Side-chain changes in a nanobody directed at a DinB-like domain-containing protein

Target, a DinB-like domain-containing protein: MAATDELATLFLEFSRKKLLNQYWPRLRECVAPLTPEQLWWRPNPASNSIGNLLLHLNGNVRQWLVASFNKDEDKRDRPAEFAAKEGAIAAELLAKLSATLDAAAAVLDRLTVAELLAPYEIQGYHVRGLDAVYQVVEHFGLHYGQIAYITKSLTGRDLGFHKELNKSGRAH

Starting nanobody (VHH): EVQLQASGGGLVQAGGSLRLSCAASRSISRFISMGWYRQAPGKQRELVASIRDFEPPKYPDSVKGRFAISRDNAENTVYLQMNSLKPEDTAVYYCNTEYTTTKEFWGQGTQVTVSS

Backbone model:
């Protein structure tokens, strides 16, 4: 039992750090300077804009992590996330996602082993609580990668997130 | 609520060194980021060092190679080692944390004065 509790604690801590300490700051760096035209740009009609991906991330985190574990009403309109073409600016979408991530962190800070093992029905899937947490982190990383790629293609900027990994002797 | 206590400022001759400390009232391992900012009279507050998980420390060109930020999670403390100090480094230095995506906290400033 102690080992199971420790594993759950480590899993929840790392999940929180991936969302709040790694993906969020990098995503914010990508998105904050975007003009409305860049935010809603699509390379072709079959592809999603950064604006679409931000709405999609917000909806996924809200549904799978926040609403499910708080037992709140699921009000997600997933089709609207991909149908959006304009209207919001980067600051508004970032503020919405920021509030959702803080709510998600509060859930992760209180989740128990029992909740991680318990069954949930989310978006028509029958899953365990652990699966839901893992899915949110994985999904966020996937779409963050798309946002970073689109940002680089639009701006030509290397954001430099990994430069220090090419150096040694950084401990002081 | 997070309290940050900055210390270690003082008067030093050009070419000298100082080490600033910022002690936090909570575990710093969960903070999104911690950093040091400075503000000289008549100037805007500017970042001089930041540290976060999964990233190397960041510095502006004006202090790169001279300043080093580090943290000690066991002591809940962030440090700024300042070497090869110049008169233009004279400022009030503030530590800061990005605690959540919407909340940040600032310490009280500590004066650093570099005499020529």
């Amino acid at each position: 039992m102690a080992a199971t509790d420790e594993l759950a604690t480590l899993f929840l801590e790392f999940s929180r750090k991936k969302l709040l300490n790694q993906y969020w700051p990098r995503l914010r760096e990508c998105v904050a300077p975007l003009t409305p035209e860049q935010l809603w740009w699509r390379p072709n009609p079959a592809s999603n804009s950064i604006g679409n991906l931000l709405l999609h991330l917000n909806g996924n985190v809200r549904q799978w992590l926040v609403a499910s574990f708080n037992k709140d009403e699921d009000k997600r309109d997933r089709p609207a996330e991909f149908a959006a073409k304009e209207g919001a600016i980067a600051a508004e979408l970032l503020a919405k996602l920021s509030a959702t991530l803080d709510a998600a962190a509060a859930v992760l800070d209180r989740l128990t082993v029992a909740e991680l093992l318990a069954p949930y029905e989310i978006q028509g899937y029958h899953v365990r609580g652990l699966d839901a947490v893992y899915q949110v982190v994985e999904h966020f990383g996937l779409h963050y990668g798309q946002i970073a790629y689109i940002t680089k293609s639009l701006t030509g900027r290397d954001l430099g997130f990994h430069k220090e990994l090419n150096k040694s002797g950084r401990a002081h | 609520e997070v309290q940050l206590q900055a210390s270690g400022g003082g008067l030093v001759q050009a070419g000298g060194s100082l080490r600033l400390s910022c002690a936090a009232s909570r575990s710093i391992s969960r903070f999104i980021s911690m950093g040091w900012y400075r503000q000289a009279p008549g100037k805007q507050r500017e970042l001089v060092a930041s540290i976060r998980d999964f990233e190397p420390p960041k510095y502006p060109d004006s202090v790169k190679g001279r300043f080093a930020i580090s943290r000690d999670n066991a002591e809940n403390t962030v440090y700024l080692q300042m070497n090869s100090l110049k008169p233009e480094d004279t400022a009030v230095y503030y530590c800061n944390t990005e605690y959540t995506t919407t909340k940040e906290f600032w310490g009280q400033g500590t004066q650093v004065t570099v005499s020529s």

The site is a helical surface of the target, made up mainly of F14, R16, K17, K18, L20, N21, Q22, W24, P25, R26, R28, S98, A99, L101, D102 and D109. The nanobody reaches it with all three CDRs, and its residues are numbered sequentially, not by an antibody scheme. All structures and binding outcomes here are computed, and none has been measured. Each variant is made from, and compared with, the baseline, the best design up to that point.

1. S29D/F54Y/P56G alters CDR1 and CDR2. Binder S29 grazes target K17 and N21, and binder P56 rests on target E164. Binder F54 lies against target F14, K17, N21 and Q22, with a backbone hydrogen bond to R26. The variant is strongly disfavored by the calculation and is dropped. It cannot be placed reliably on the target, so the added charge, the extra hydroxyl and the looser backbone cannot be judged separately.

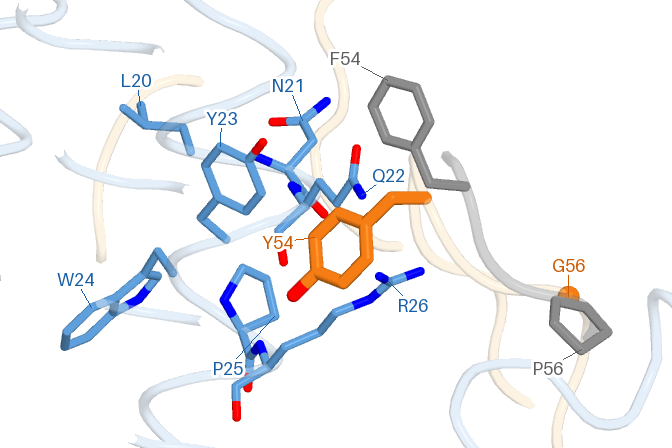
F54Y and P56G, overlaid on the baseline pose near target N21, Q22 and R26, with old side chains gray, new ones orange and target residues blue. Each close-up shows one of several predicted models, with close polar atoms joined by dashes; some don't hold up in repeat predictions, and the text doesn't count them.

2. R52T replaces a CDR2 arginine that leans on target P25 and sits near the like charge of target R28. Predicted binding is essentially unchanged, and the baseline stands. T52 makes no lasting contact, so the relief of repulsion may simply offset the lost packing.

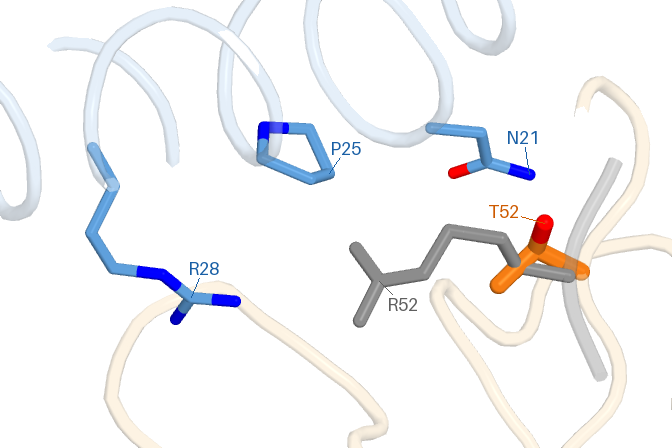
R52T beside target N21, P25 and R28.

3. R30L/P56T/T100S touches all three loops. Binder R30 forms a salt bridge with target D109, binder P56 contacts target E164, and binder T100 only brushes target D102. This is a much poorer predicted binder, with no dependable pose, and it is discarded. Leucine cannot form the salt bridge, a plausible cost, but either other change could contribute.

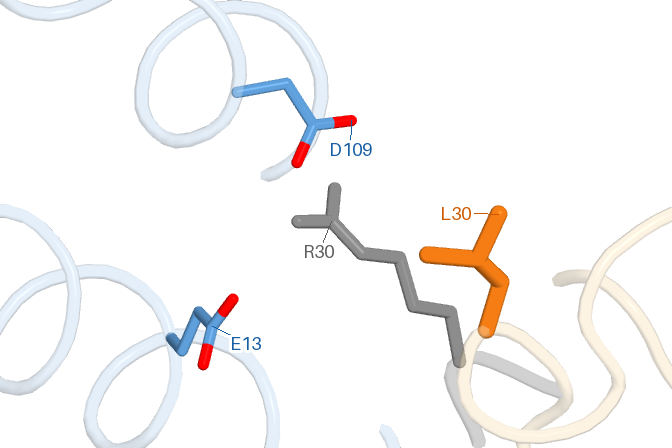
R30L, overlaid on the baseline pose, with target E13 and D109.

4. T101A shortens a CDR3 residue that packs against target W24, S98 and D102 and hydrogen-bonds to the last two. The variant outperforms the starting design in silico and becomes the baseline. A101 gives up the hydroxyl's bonds but keeps the packing on target W24 and S98 and the backbone bond to D102. Elsewhere, binder R30 gains contact with target R16, and binder R52 and K58 form salt bridges with target E29. A smaller side chain probably lets the nanobody settle more comfortably against the helices.

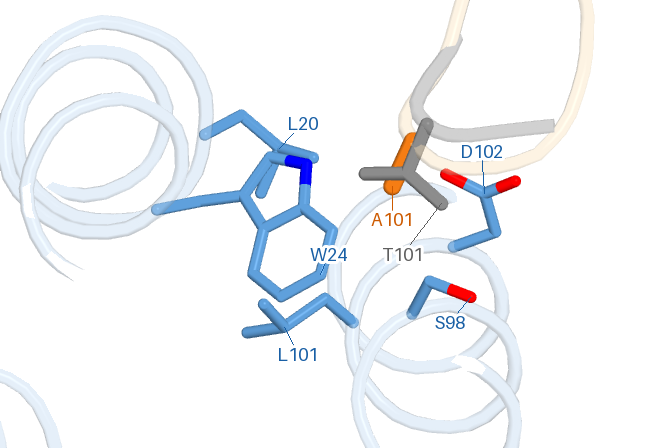
T101A among target L20, W24, S98, L101 and D102.

5. F31Y adds a hydroxyl to a CDR1 residue whose only contact is a backbone hydrogen bond to target N21. The change is predicted to diminish binding and is not kept. Y31 retains that bond, while neighboring binder R30 loses a salt bridge it makes with target E13 in the baseline. Any effect seems indirect, and the contacts offer no firm explanation.

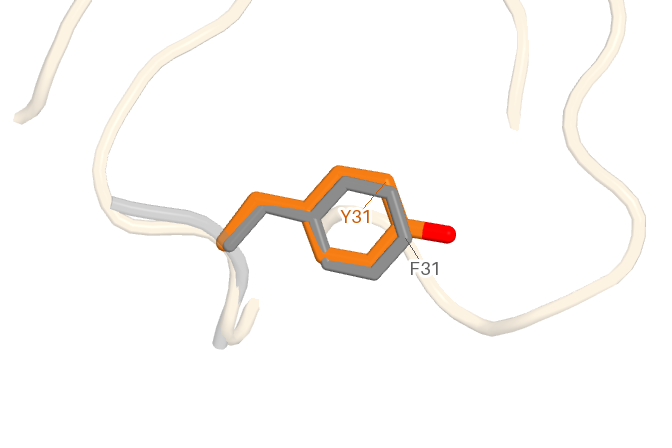
F31Y, with no target residue near enough to be drawn.

6. R30K/F31G/F54P changes CDR1 and CDR2 together. Binder R30 pairs with target E13 and D109 and lies against R16. Binder F31 bonds to target N21 through its backbone, and binder F54 covers the patch around target F14. The combination is expected to reduce affinity sharply, so the baseline is retained. No credible pose emerges. Glycine loosens a backbone and proline constrains it, so either could distort its loop, though neither is tested alone.

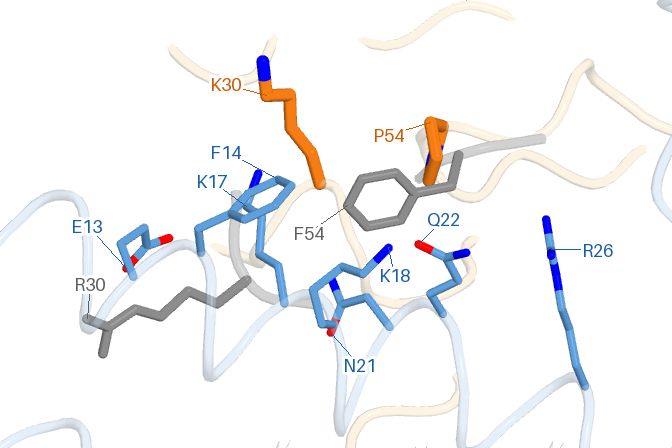
F54P and R30K, overlaid on the baseline pose, with target E13, F14, K17, N21 and Q22.

7. F31T puts a small polar side chain on the residue whose backbone bonds to target N21. The calculation rates it about level with the baseline, which stays. T31 keeps the bond, and binder D53 loses its salt bridge with target K17 at no evident net cost. The aromatic ring at binder position 31 appears dispensable.

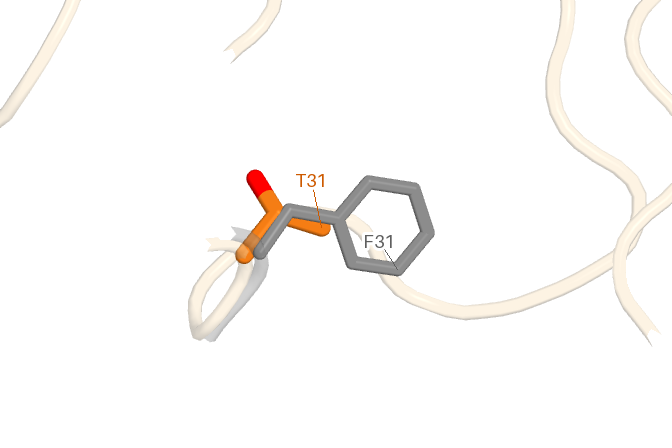
F31T, with no target residue within drawing range.

8. A101Y enlarges the CDR3 alanine that sits against target W24 and S98 and bonds to D102 through its backbone. The variant underperforms badly in silico and is set aside. The model finds no convincing way to dock it. Together with the result for T101A, this suggests a tight space that suits a methyl group and has no room for a ring.

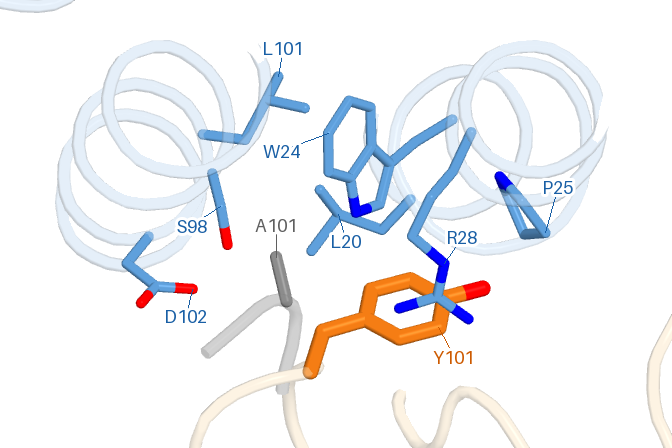
A101Y amid target L20, W24, P25, R28, S98 and D102.

9. I32V/D53A/F54M alters three contacting residues. Binder I32 packs against target L20. Binder D53 forms a salt bridge with target K17 and a hydrogen bond with N21, and binder F54 spans target F14, K17, N21 and Q22. The calculation disfavors the variant heavily, and it is not carried forward. Its pose is too uncertain to read. Trimming two contacting side chains while reshaping a third may remove too much at once.

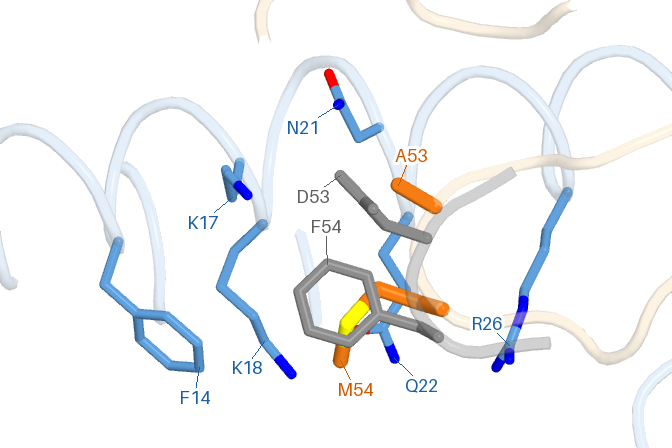
F54M and D53A, overlaid on the baseline pose, with target F14, K17, K18, N21 and Q22.

10. R30E/R52A/P56R rearranges charge across CDR1 and CDR2. Binder R30 bridges to target E13 and D109, binder R52 touches target P25 and pairs with E29, and binder P56 lies on target E164. The result is a far poorer predicted binder and is dropped. E30 only skims target R16, and A52 and R56 find no stable partner, although binder S29 gains a backbone bond to target K17. Placing an acid near two target acids is a likely cost, but the changes are not separated.

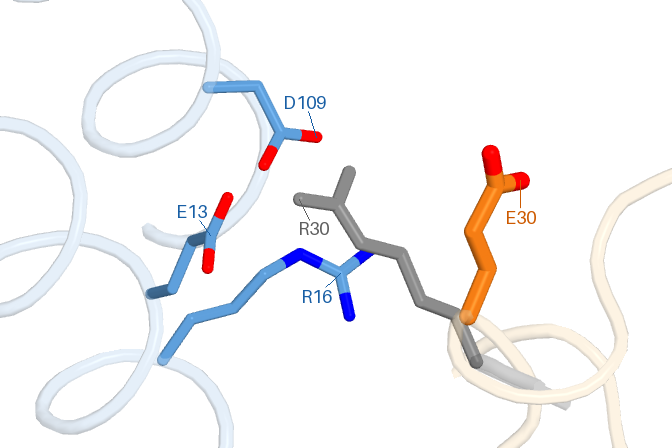
R30E with target E13, R16 and D109.

11. D53W replaces the CDR2 aspartate that pairs with target K17 and hydrogen-bonds to N21. It is predicted to diminish binding greatly, and the baseline holds. No trustworthy pose is obtained. Since variant 7 loses the same salt bridge without a net penalty, the indole's bulk or the loss of the bond to target N21 may matter more than the missing charge.

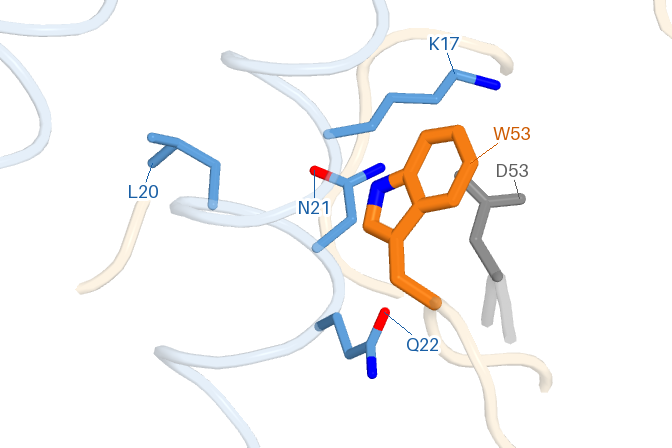
D53W, overlaid on the baseline pose, with target K17, L20, N21 and Q22.

12. R30K/P57D/T100S makes one change in each loop. Binder R30 contacts target E13, R16 and D109, binder P57 has no persistent contact, and binder T100 now hydrogen-bonds to target D102. The variant is favored by the calculation, and all three changes enter the baseline. K30 keeps the packing on target R16 and the bridge to D109, but not the one to E13. S100 keeps its hydrogen bond, D57 makes no lasting contact, and binder R52 lets go of target P25 and E29. These contacts do not account for the gain, though they show that lysine can serve at position 30.

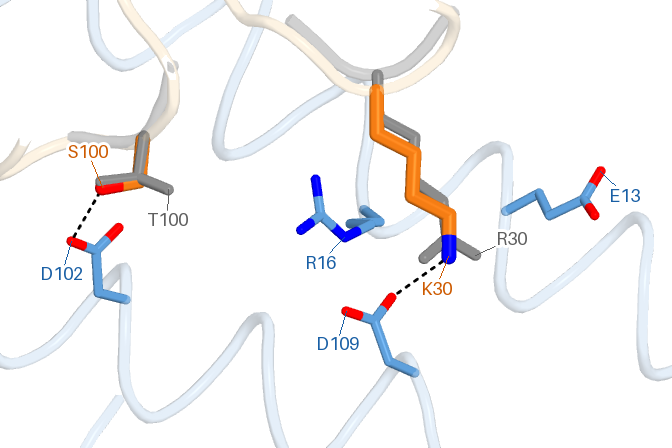
R30K and T100S with target E13, R16, D102 and D109.

13. R52N/F54M/S100N changes CDR2 and CDR3. Binder R52 is left with only its proximity to the like-charged target R28. Binder F54 covers target F14, K17, N21 and Q22, and binder S100 bonds to target D102. The set is expected to enhance affinity and is adopted as the baseline. N52 hydrogen-bonds to the backbone of target N21. M54 extends the packing to target K18 but lacks the backbone bond to R26, and N100 both bonds to and packs against target D102. Binder K30 and D53 gain packing on target D109 and K17, respectively, while binder F31 and D53 lose their bonds to target N21. Trading a repulsion for a hydrogen bond and fitting the surface more closely may both help, but the credit cannot be divided.

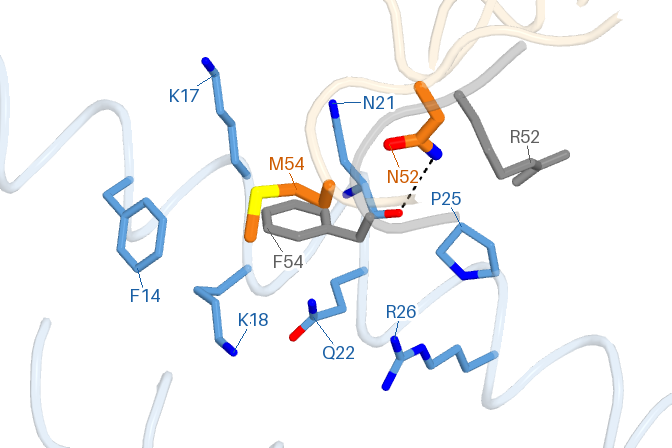
F54M and R52N with target F14, K17, K18, N21, Q22 and P25.

14. N52S shortens the CDR2 residue that bonds to the backbone of target N21. The variant underperforms by a wide margin in silico, so asparagine stays. S52 hardly reaches target N21, and binder K30 moves near the positive charge of target R16. Serine is probably too short to make the bond. Earlier baselines do without it, so it may matter most now that binder F31 and D53 no longer bond to target N21.

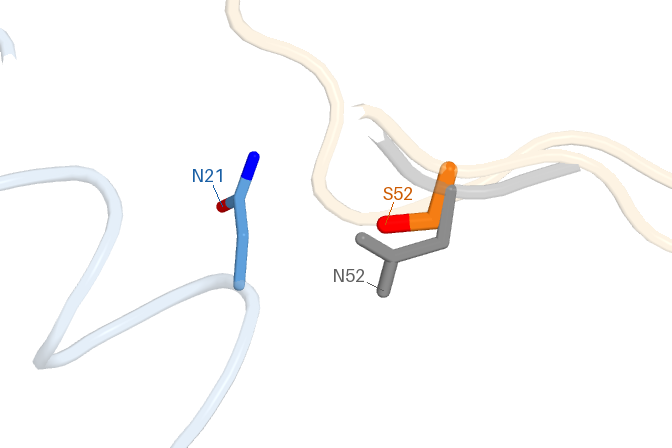
N52S beside target N21, with the baseline binder overlaid on the variant's pose.

15. M54F/N100T/A101T restores three starting residues. Binder M54 covers target F14, K17, K18, N21 and Q22, binder N100 engages target D102, and binder A101 sits against target W24 and S98. The calculation strongly disfavors this variant, and the baseline is unchanged. F54 touches the same residues as methionine, T100 keeps only the hydrogen bond, and T101 regains its polar bonds to target S98 and D102. Binder F31 recovers its bond to target N21, but binder K30 and D53 lose their added packing. Crowding at binder position 101 would agree with variant 4, although the other two changes may share the cost.

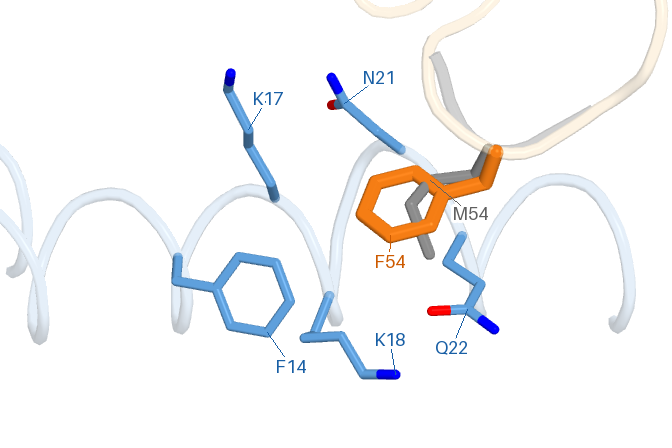
M54F with target F14, K17, K18, N21 and Q22, the baseline binder overlaid on the variant's pose.

The best design is variant 13, which differs from the start by R30K/R52N/F54M/P57D/T100N/T101A. It is a far better predicted binder than the starting nanobody, and its modelled interface is of moderate confidence.

Final nanobody: EVQLQASGGGLVQAGGSLRLSCAASRSISKFISMGWYRQAPGKQRELVASINDMEPDKYPDSVKGRFAISRDNAENTVYLQMNSLKPEDTAVYYCNTEYNATKEFWGQGTQVTVSS

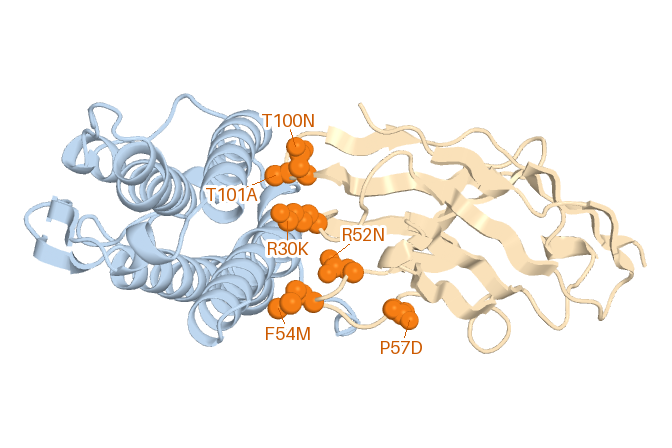
The final complex, with the target pale blue, the binder pale orange and the side chains that differ from the start as orange spheres.

For this target, the predictions most clearly favor two binder residues: a small alanine at 101, against target W24 and S98, and, in the final setting, an asparagine at 52 that reaches the backbone of target N21. With support only from grouped changes, they also favor a positive side chain at 30 facing target D109, a flexible hydrophobic one at 54 across the target F14 patch, and a hydrogen-bonding one at 100 beside target D102.

The rest of the modelled interface comes from binder I32 on target L20, binder T102 on target S98 and D102, and the binder acids D53, E55 and E98, paired with target K17, R26 and R28, respectively. The predictions argue against large aromatics at binder positions 53 and 101, tyrosine at 31, serine in place of N52 and, less certainly, the loss of positive charge at 30. They favor a close fit over extra hydrogen bonds where space appears tight.